# Fitting a nanobody to the loops of an acyl carrier protein

How does a binder grip a surface where greasy side chains, acidic groups and exposed backbone lie side by side? Covering the greasy parts is favorable, but burying a polar group without a partner costs energy. That is the problem posed by this loop-rich site on an acyl carrier protein from Planctomycetota.

Target sequence: MMADEIRQAVRTHLLEDVLAGEDPSNLTDDMPLRTSGIIDSMGVIRLTGFLEQRFGIRVEAHETGVENTDTVDAIVSFVESKAD

Starting nanobody: QVQLQESGGGLVQAGGSLRLSCAASGTDPSGIFNGWYRQAPGKQREWVAGIIDDGEILYADFVKGRFTISRDNAKNTVFLQMNSLKPEDTAVYYCNRIIRDGGRLFIPWGKGTQVTVSS

Structure prediction before any mutation:
């Protein structure tokens, strides 16, 4: 199962970017990211660039909505759907 | 630094109600998000409900209209009204905030309050 690798990479990105300096245990995988304001529009751009480079996937602009990016869980599922 | 304290937990029979409070103390910059979460023994903490700084309210799907989140800005307190409680709602309930301060984000958490729903 590759989901654990994806999850760890996504969590690390967030904790080094938008949540720099925050305790990793304070980021839960079902915490709203987009709807809470943790990730703004620039944060989405940086996140998608990270996902493309790290996992070799192509992310289209219409795929970056909250349904795919609002939680770590959603991001992991999205990457899994693209990585085939 | 802001400190959060939950209260209002306890033992209640199935079908009953509880009202949880999350009071903030200390220096408290406006939060951009206020959230409730719960953690049952042996399970991951899960999000329950939240209020965005503009007043928009969000619920997890399992709530199904049984819980209501609200806020009293004058008292710097966030509430979770829990109705129609089920044994599966038994958990430690935590509140948090997401605070933007000096261009940085902070996520203070409360210490939790136990909710036990007996059948």
């Amino acid at each position: 199962m590759m989901a654990d690798e994806i999850r760890q990479a996504v969590r690390t990105h967030l904790l080094e970017d938008v949540l720099a300096g925050e305790d990793p245990s304070n980021l839960t995988d079902d915490m709203p990211l987009r709807t809470s304001g943790i990730i703004d529009s620039m944060g989405v751009i940086r996140l998608t660039g990270f996902l493309e480079q790290r996992f070799g996937i192509r992310v289209e602009a219409h795929e970056t909505g909250v349904e795919n990016t609002d939680t770590v869980d959603a991001i992991v599922s999205f990457v899994e759907s693209k990585a085939d | 630094q802001v400190q959060l304290q939950e209260s209002g937990g306890g033992l209640v029979q199935a079908g009953g109600s509880l009202r949880l409070s999350c009071a903030a103390s200390g220096t408290d910059p406006s939060g951009i998000f206020n959230g409730w979460y719960r953690q049952a023994p042996g399970k991951q903490r899960e999000w329950v409900a939240g209020i965005i700084d503009d007043g928009e309210i969000l619920y997890a799907d399992f709530v199904k209209g049984r819980f209501t989140i609200s806020r009293d800005n004058a008292k710097n307190t966030v509430f979770l009204q829990m109705n129609s409680l089920k044994p599966e709602d038994t958990a430690v309930y935590y509140c948090n905030r997401i605070i933007r301060d000096g261009g940085r984000l902070f996520i203070p958490w409360g210490k939790g309050t136990q909710v036990t729903v007996s059948s």

Residues are numbered sequentially along each chain, without an antibody numbering scheme. All structures and binding effects here are model predictions, and experiments might show something different. Each round tests a binder mutation against the incumbent, the best design so far.

## The CDR loops around the site

Problem: Binder I52, in CDR2, rests against target T35. What does I52→T do to the starting design?

Solution: Computed binding goes up, and this variant becomes the incumbent. Threonine only grazes T35, so added contact is not the explanation. A smaller, more polar residue may simply suit this spot.

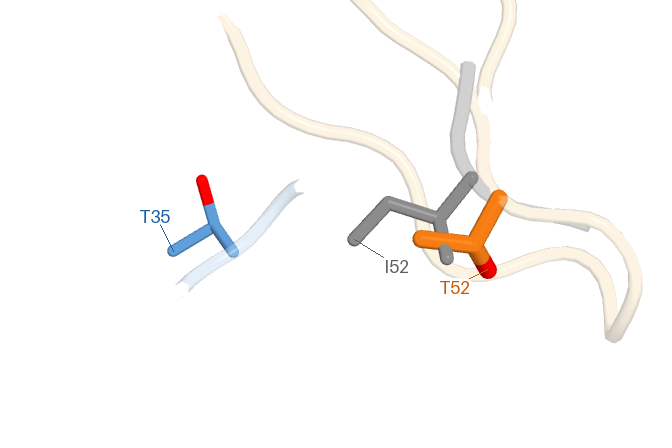
I52→T beside target T35, with the old side chain in gray, the new one in orange and target residues in blue. Throughout, dashed lines are the polar contacts of just the one model drawn; the text counts only contacts that most of the models share.

Problem: In CDR3, binder F106 just brushes target E22. Does F106→S matter?

Solution: Computed binding holds steady, and the incumbent stays. Serine makes the same faint contact, suggesting that the ring contributes little.

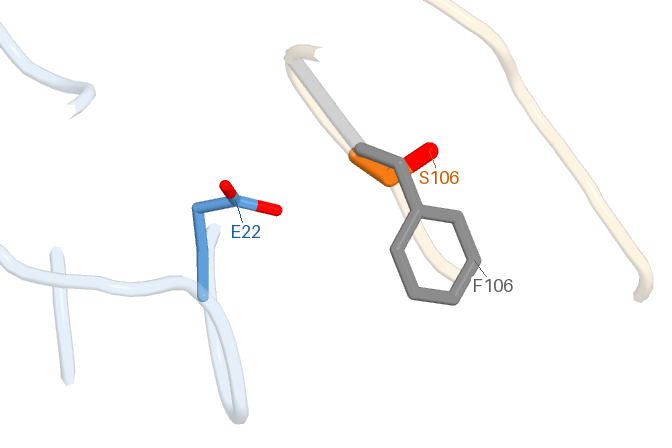
F106→S near target E22.

Problem: Binder F33, in CDR1, lies against target S36. How does F33→L fare?

Solution: Computed binding goes down sharply, and the model finds no reliable placement for the binder. Leucine is also hydrophobic, so the ring's size or flat shape probably matters.

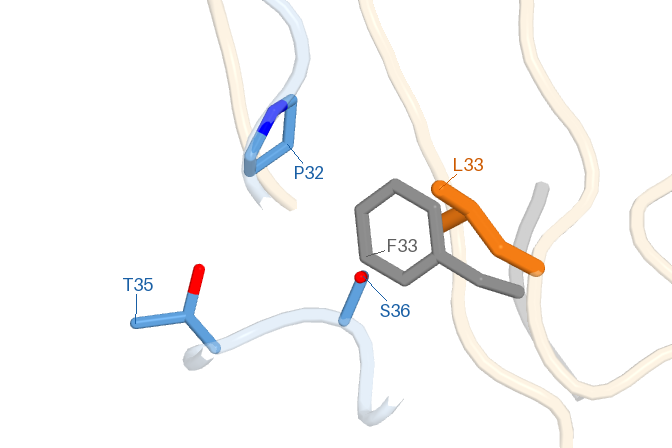
F33→L with target P32, T35 and S36.

Problem: Binder I107, in CDR3, nestles among target L19, E22, N26 and M31, and forms a backbone hydrogen bond with E22. What follows from I107→K?

Solution: A steep drop in computed binding follows, with no trustworthy pose. Despite the nearby acid, lysine probably brings its charge into largely greasy surroundings.

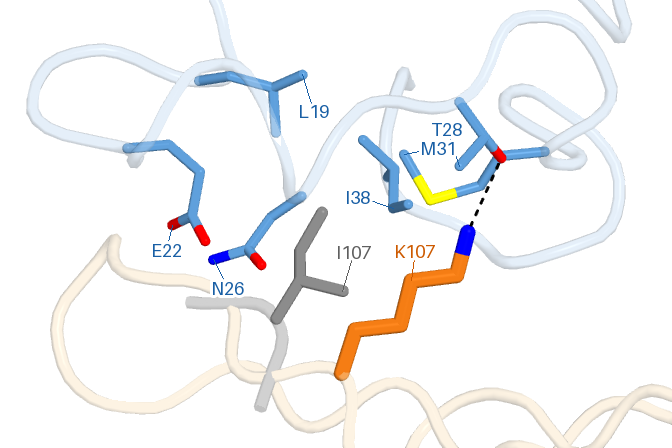
I107→K among target L19, E22, N26, T28, M31 and I38.

Problem: With those same contacts at stake, what about I107→T?

Solution: Computed binding goes down, and the pose is again uncertain. Threonine keeps isoleucine's branching but likely offers too little nonpolar surface.

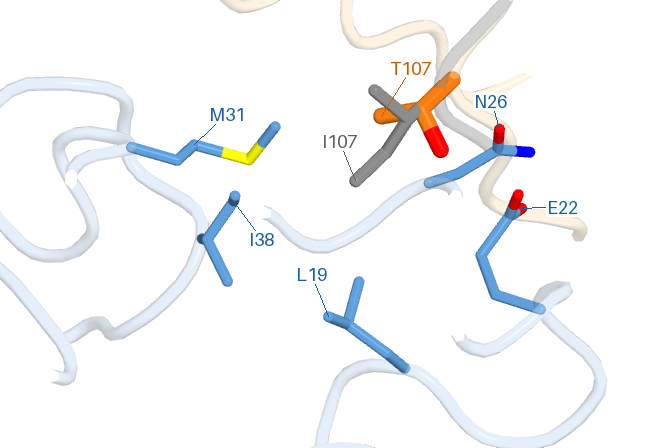
I107→T laid onto the earlier design's pose, with target L19, E22, N26, M31 and I38.

## CDR2 and the CDR3 stem

Problem: Binder L58, in CDR2, leans on target T35. Where does L58→Q lead?

Solution: Computed binding is essentially unchanged, so leucine stays. Glutamine keeps the contact and adds a hydrogen bond to T35, which may merely replace one with water.

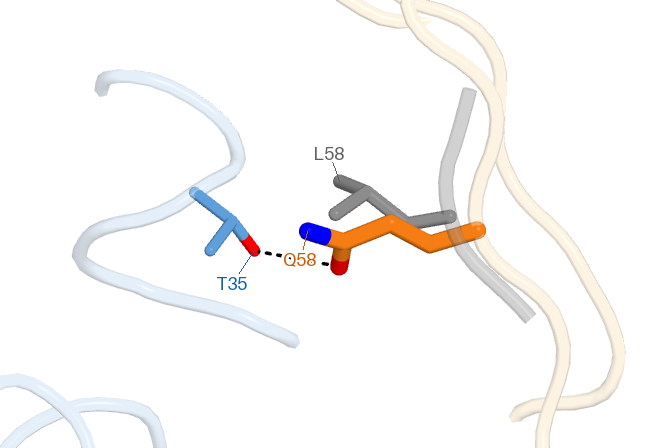
L58→Q beside target T35.

Problem: Binder F106 still skims target E22. What is the effect of F106→Y?

Solution: Computed binding stays level, and the mutation is not kept. Tyrosine also skims E22. Elsewhere, binder R100 gains a hydrogen bond to the backbone of target G37, without evident benefit.

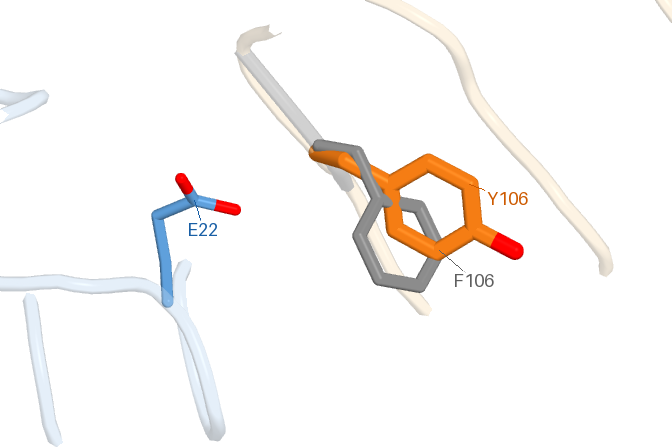
F106→Y near target E22.

Problem: At the base of CDR3, binder N96 makes only glancing contact with target M31. What happens with N96→G?

Solution: Down goes computed binding, and the docking becomes uncertain. So faint a contact does not explain this. Asparagine may help to hold the loop's shape.

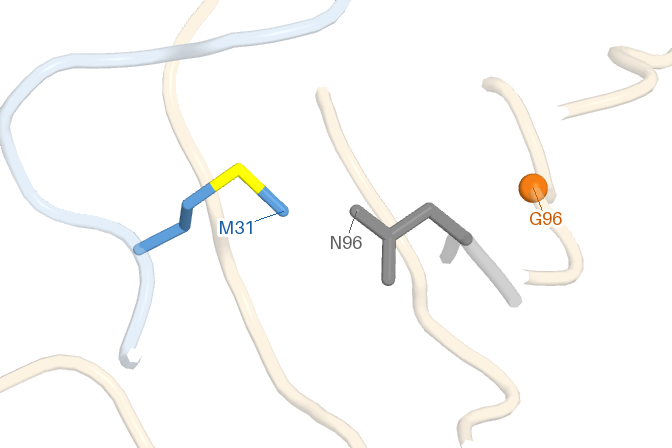
N96→G near target M31.

Problem: Return to binder L58, against target T35. How does L58→S compare?

Solution: Computed binding goes up by a wide margin, making this the new incumbent. Serine hardly reaches T35, while binder F33 gains contact with target P32. Since the larger glutamine made no difference, removing bulk may be what lets the neighboring surfaces settle together.

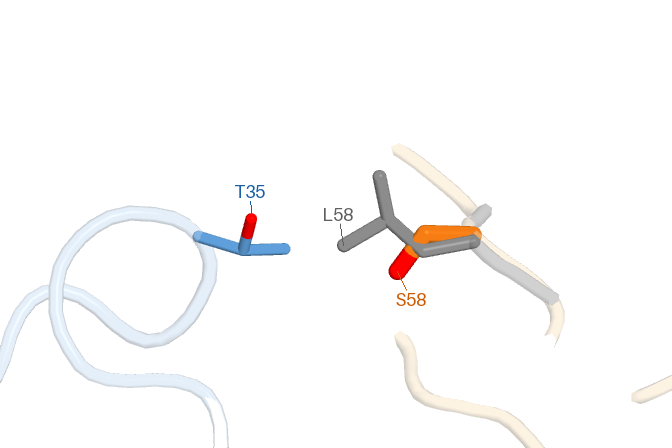
L58→S beside target T35.

## CDR1 and CDR3 along the target's loops

Problem: Binder I98, in CDR3, presses against target I38. What comes of I98→R?

Solution: Computed binding goes far down, leaving no dependable pose. A long, charged side chain probably disrupts the hydrophobic pairing of the isoleucines.

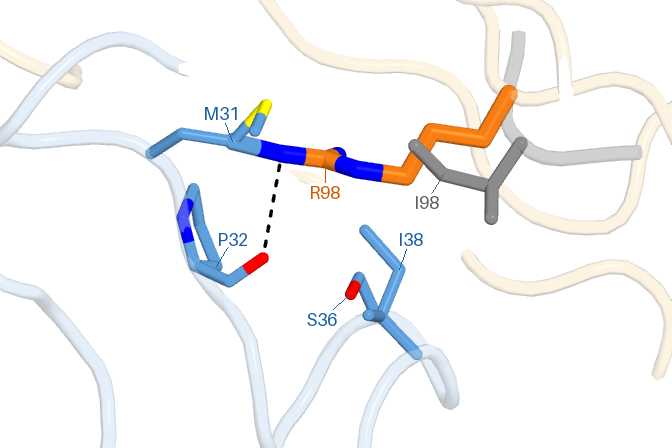
I98→R with target M31, P32, S36 and I38.

Problem: Binder I32, in CDR1, covers target G37. What does I32→D change?

Solution: Computed binding goes down. Aspartate finds no lasting contact. Binder L105 shifts from target V18 to L19, losing its backbone hydrogen bond with V18, and binder I107 leaves target N26. Binder R100 gains a hydrogen bond to the target's G37 backbone, apparently too little to compensate.

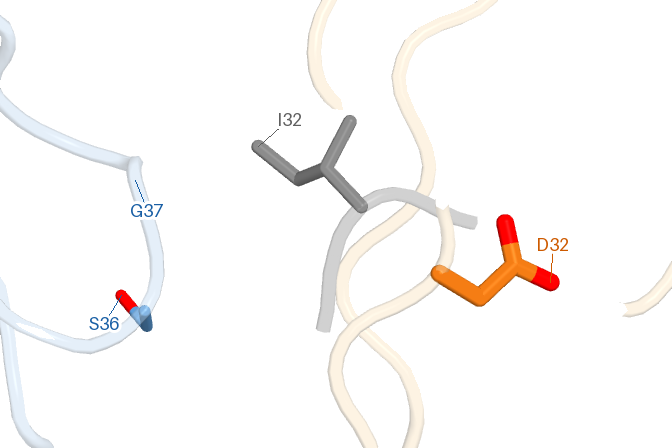
I32→D near target S36 and G37.

Problem: Binder N96 sits at the fringe of target M31. What is the result of N96→K?

Solution: Computed binding goes down heavily, and no convincing pose emerges. With glycine also unfavorable, this position may need asparagine's particular size and polarity.

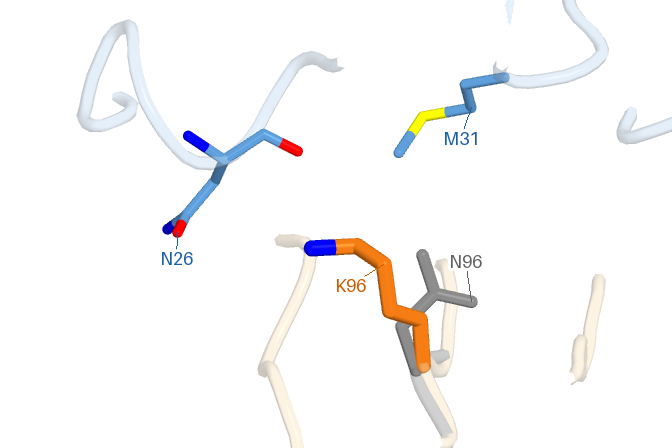
N96→K laid onto the earlier design's pose, with target N26 and M31.

Problem: Binder I107 now contacts target L19, N26 and M31, retaining its backbone hydrogen bond with E22. How does I107→K behave in this background?

Solution: Once more computed binding plunges, and the binder's placement is unclear. The likely cost of burying a charge remains.

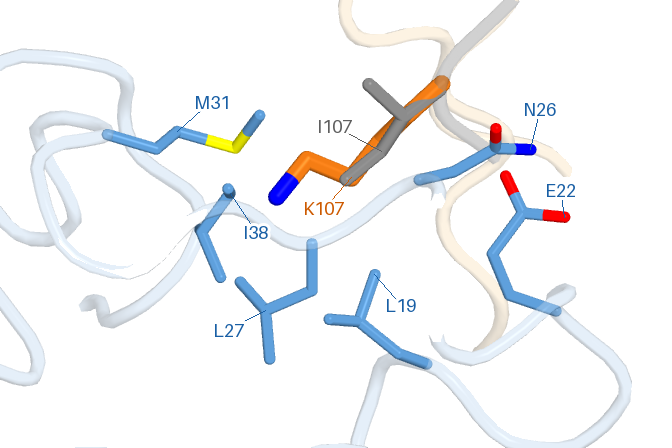
I107→K laid onto the earlier design's pose, with target L19, E22, N26, L27, M31 and I38.

Problem: Binder I32 lies over target G37. What does the uncharged mutation I32→T bring?

Solution: It sends computed binding down. Threonine keeps no stable contact, and CDR3 shifts much as it did with aspartate, losing the backbone hydrogen bond to target V18. Negative charge alone therefore seems unlikely to explain that earlier result.

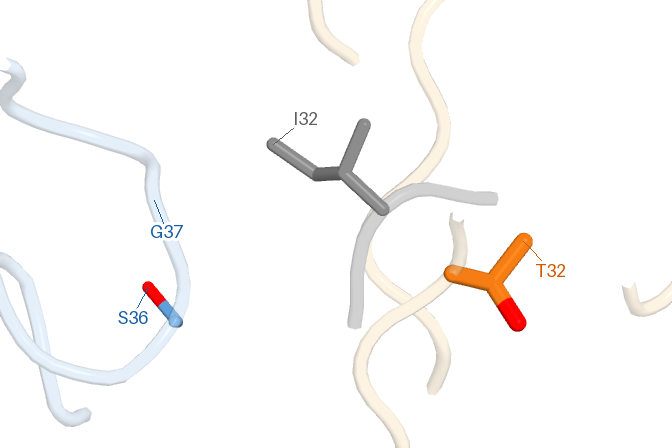
I32→T near target S36 and G37.

Problem: Binder F33 now spans target P32, T35 and S36. What happens on making F33→E?

Solution: Computed binding goes down steeply. Glutamate reaches only S36, binder L105 trades its hold on target V18 for contact with L19, and binder I107 parts from target N26. The ring seems to steady the wider interface.

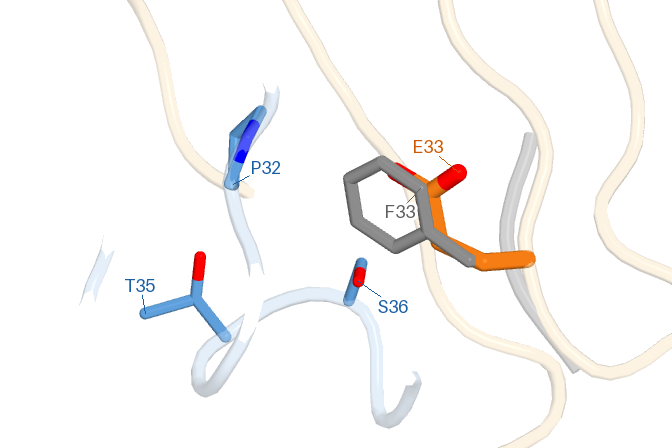
F33→E with target P32, T35 and S36.

## The CDR3 edge and its neighbors

Problem: Binder F106 remains at the margin of target E22. What about F106→R?

Solution: Computed binding goes up, and arginine joins the incumbent. It forms a hydrogen bond to the backbone of target A20, which neither serine nor tyrosine made and which plausibly explains the gain. Binder E46 also comes close to target D30, a potentially repulsive pairing of acids.

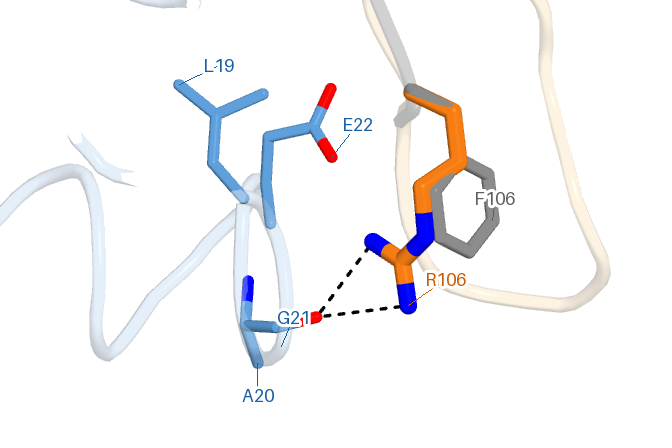
F106→R with target L19, A20, G21 and E22.

Problem: Binder I107 touches target L19, N26 and M31 and shares a backbone hydrogen bond with E22. How does its isomer do, in I107→L?

Solution: Computed binding goes down. Leucine keeps those packing partners and adds target E22 and L27, while binder E46 moves away from target D30. The backbone hydrogen bond disappears, however, suggesting that isoleucine's shape positions the main chain.

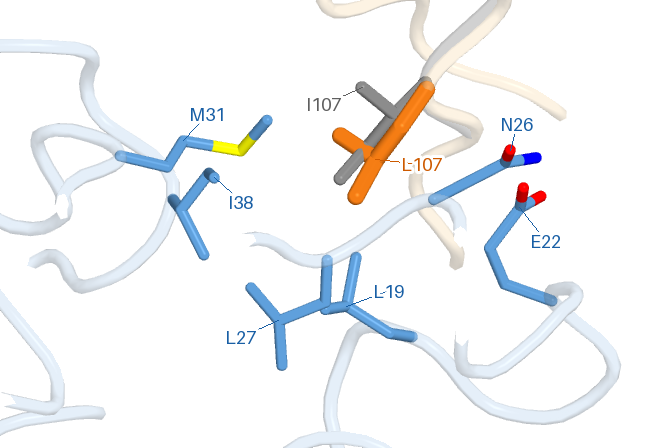
I107→L among target L19, E22, N26, L27, M31 and I38.

Problem: Binder I32 still caps target G37. What follows from I32→K?

Solution: The mutation takes computed binding down, although lysine still touches G37 and binder E46 withdraws from target D30. The contacts leave this unexplained, though all the replacements tried here fit a preference for a nonpolar side chain.

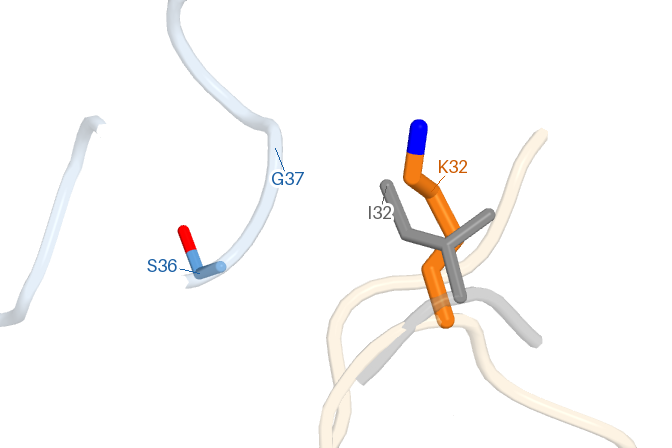
I32→K near target S36 and G37.

Problem: Binder F33 rests across target P32, T35 and S36. With binder R106 present, what does F33→E do?

Solution: Computed binding goes down. Glutamate retains only S36, and binder I107 loses target N26. Separating binder E46 from target D30 apparently cannot offset the missing ring.

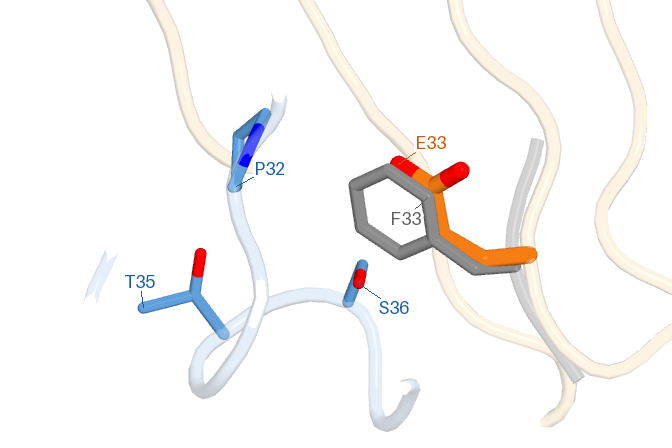
F33→E against target P32, T35 and S36.

## The whole interface

The best design carries I52→T/L58→S/F106→R. Its computed binding is far above that of the starting nanobody, and its interface is predicted with confidence.

Final sequence: QVQLQESGGGLVQAGGSLRLSCAASGTDPSGIFNGWYRQAPGKQREWVAGITDDGEISYADFVKGRFTISRDNAKNTVFLQMNSLKPEDTAVYYCNRIIRDGGRLRIPWGKGTQVTVSS

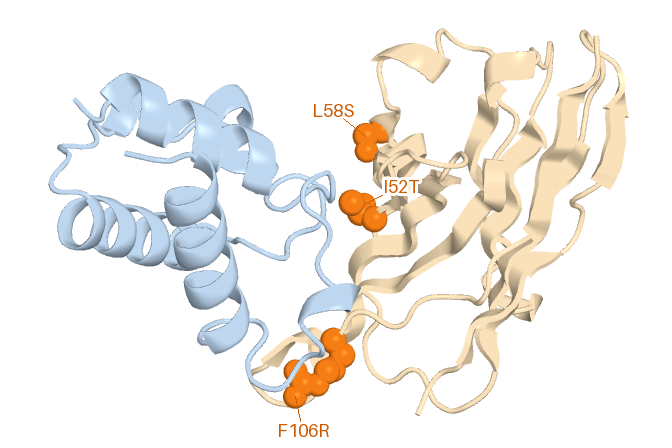
The final complex, with the target in pale blue, the binder in pale orange and side chains that differ from the start as orange spheres.

What does this target want? The predictions favor a hydrophobic center on the binder: aromatic F33 across target P32, T35 and S36, I32 over target G37, I98 against target I38, and I107 among target L19, N26 and M31. Binder L105 and framework residues Y37, W47 and W109 also make contact, though they were never varied.

At the edges, the predictions favor small polar residues at binder positions 52 and 58, near target T35, and arginine at 106, reaching the backbone of target A20. They also favor keeping binder N96 and the backbone hydrogen bonds from CDR3 to target V18 and E22. The changes to avoid are charged or polar substitutions in the hydrophobic center, and even leucine in place of binder F33 or I107.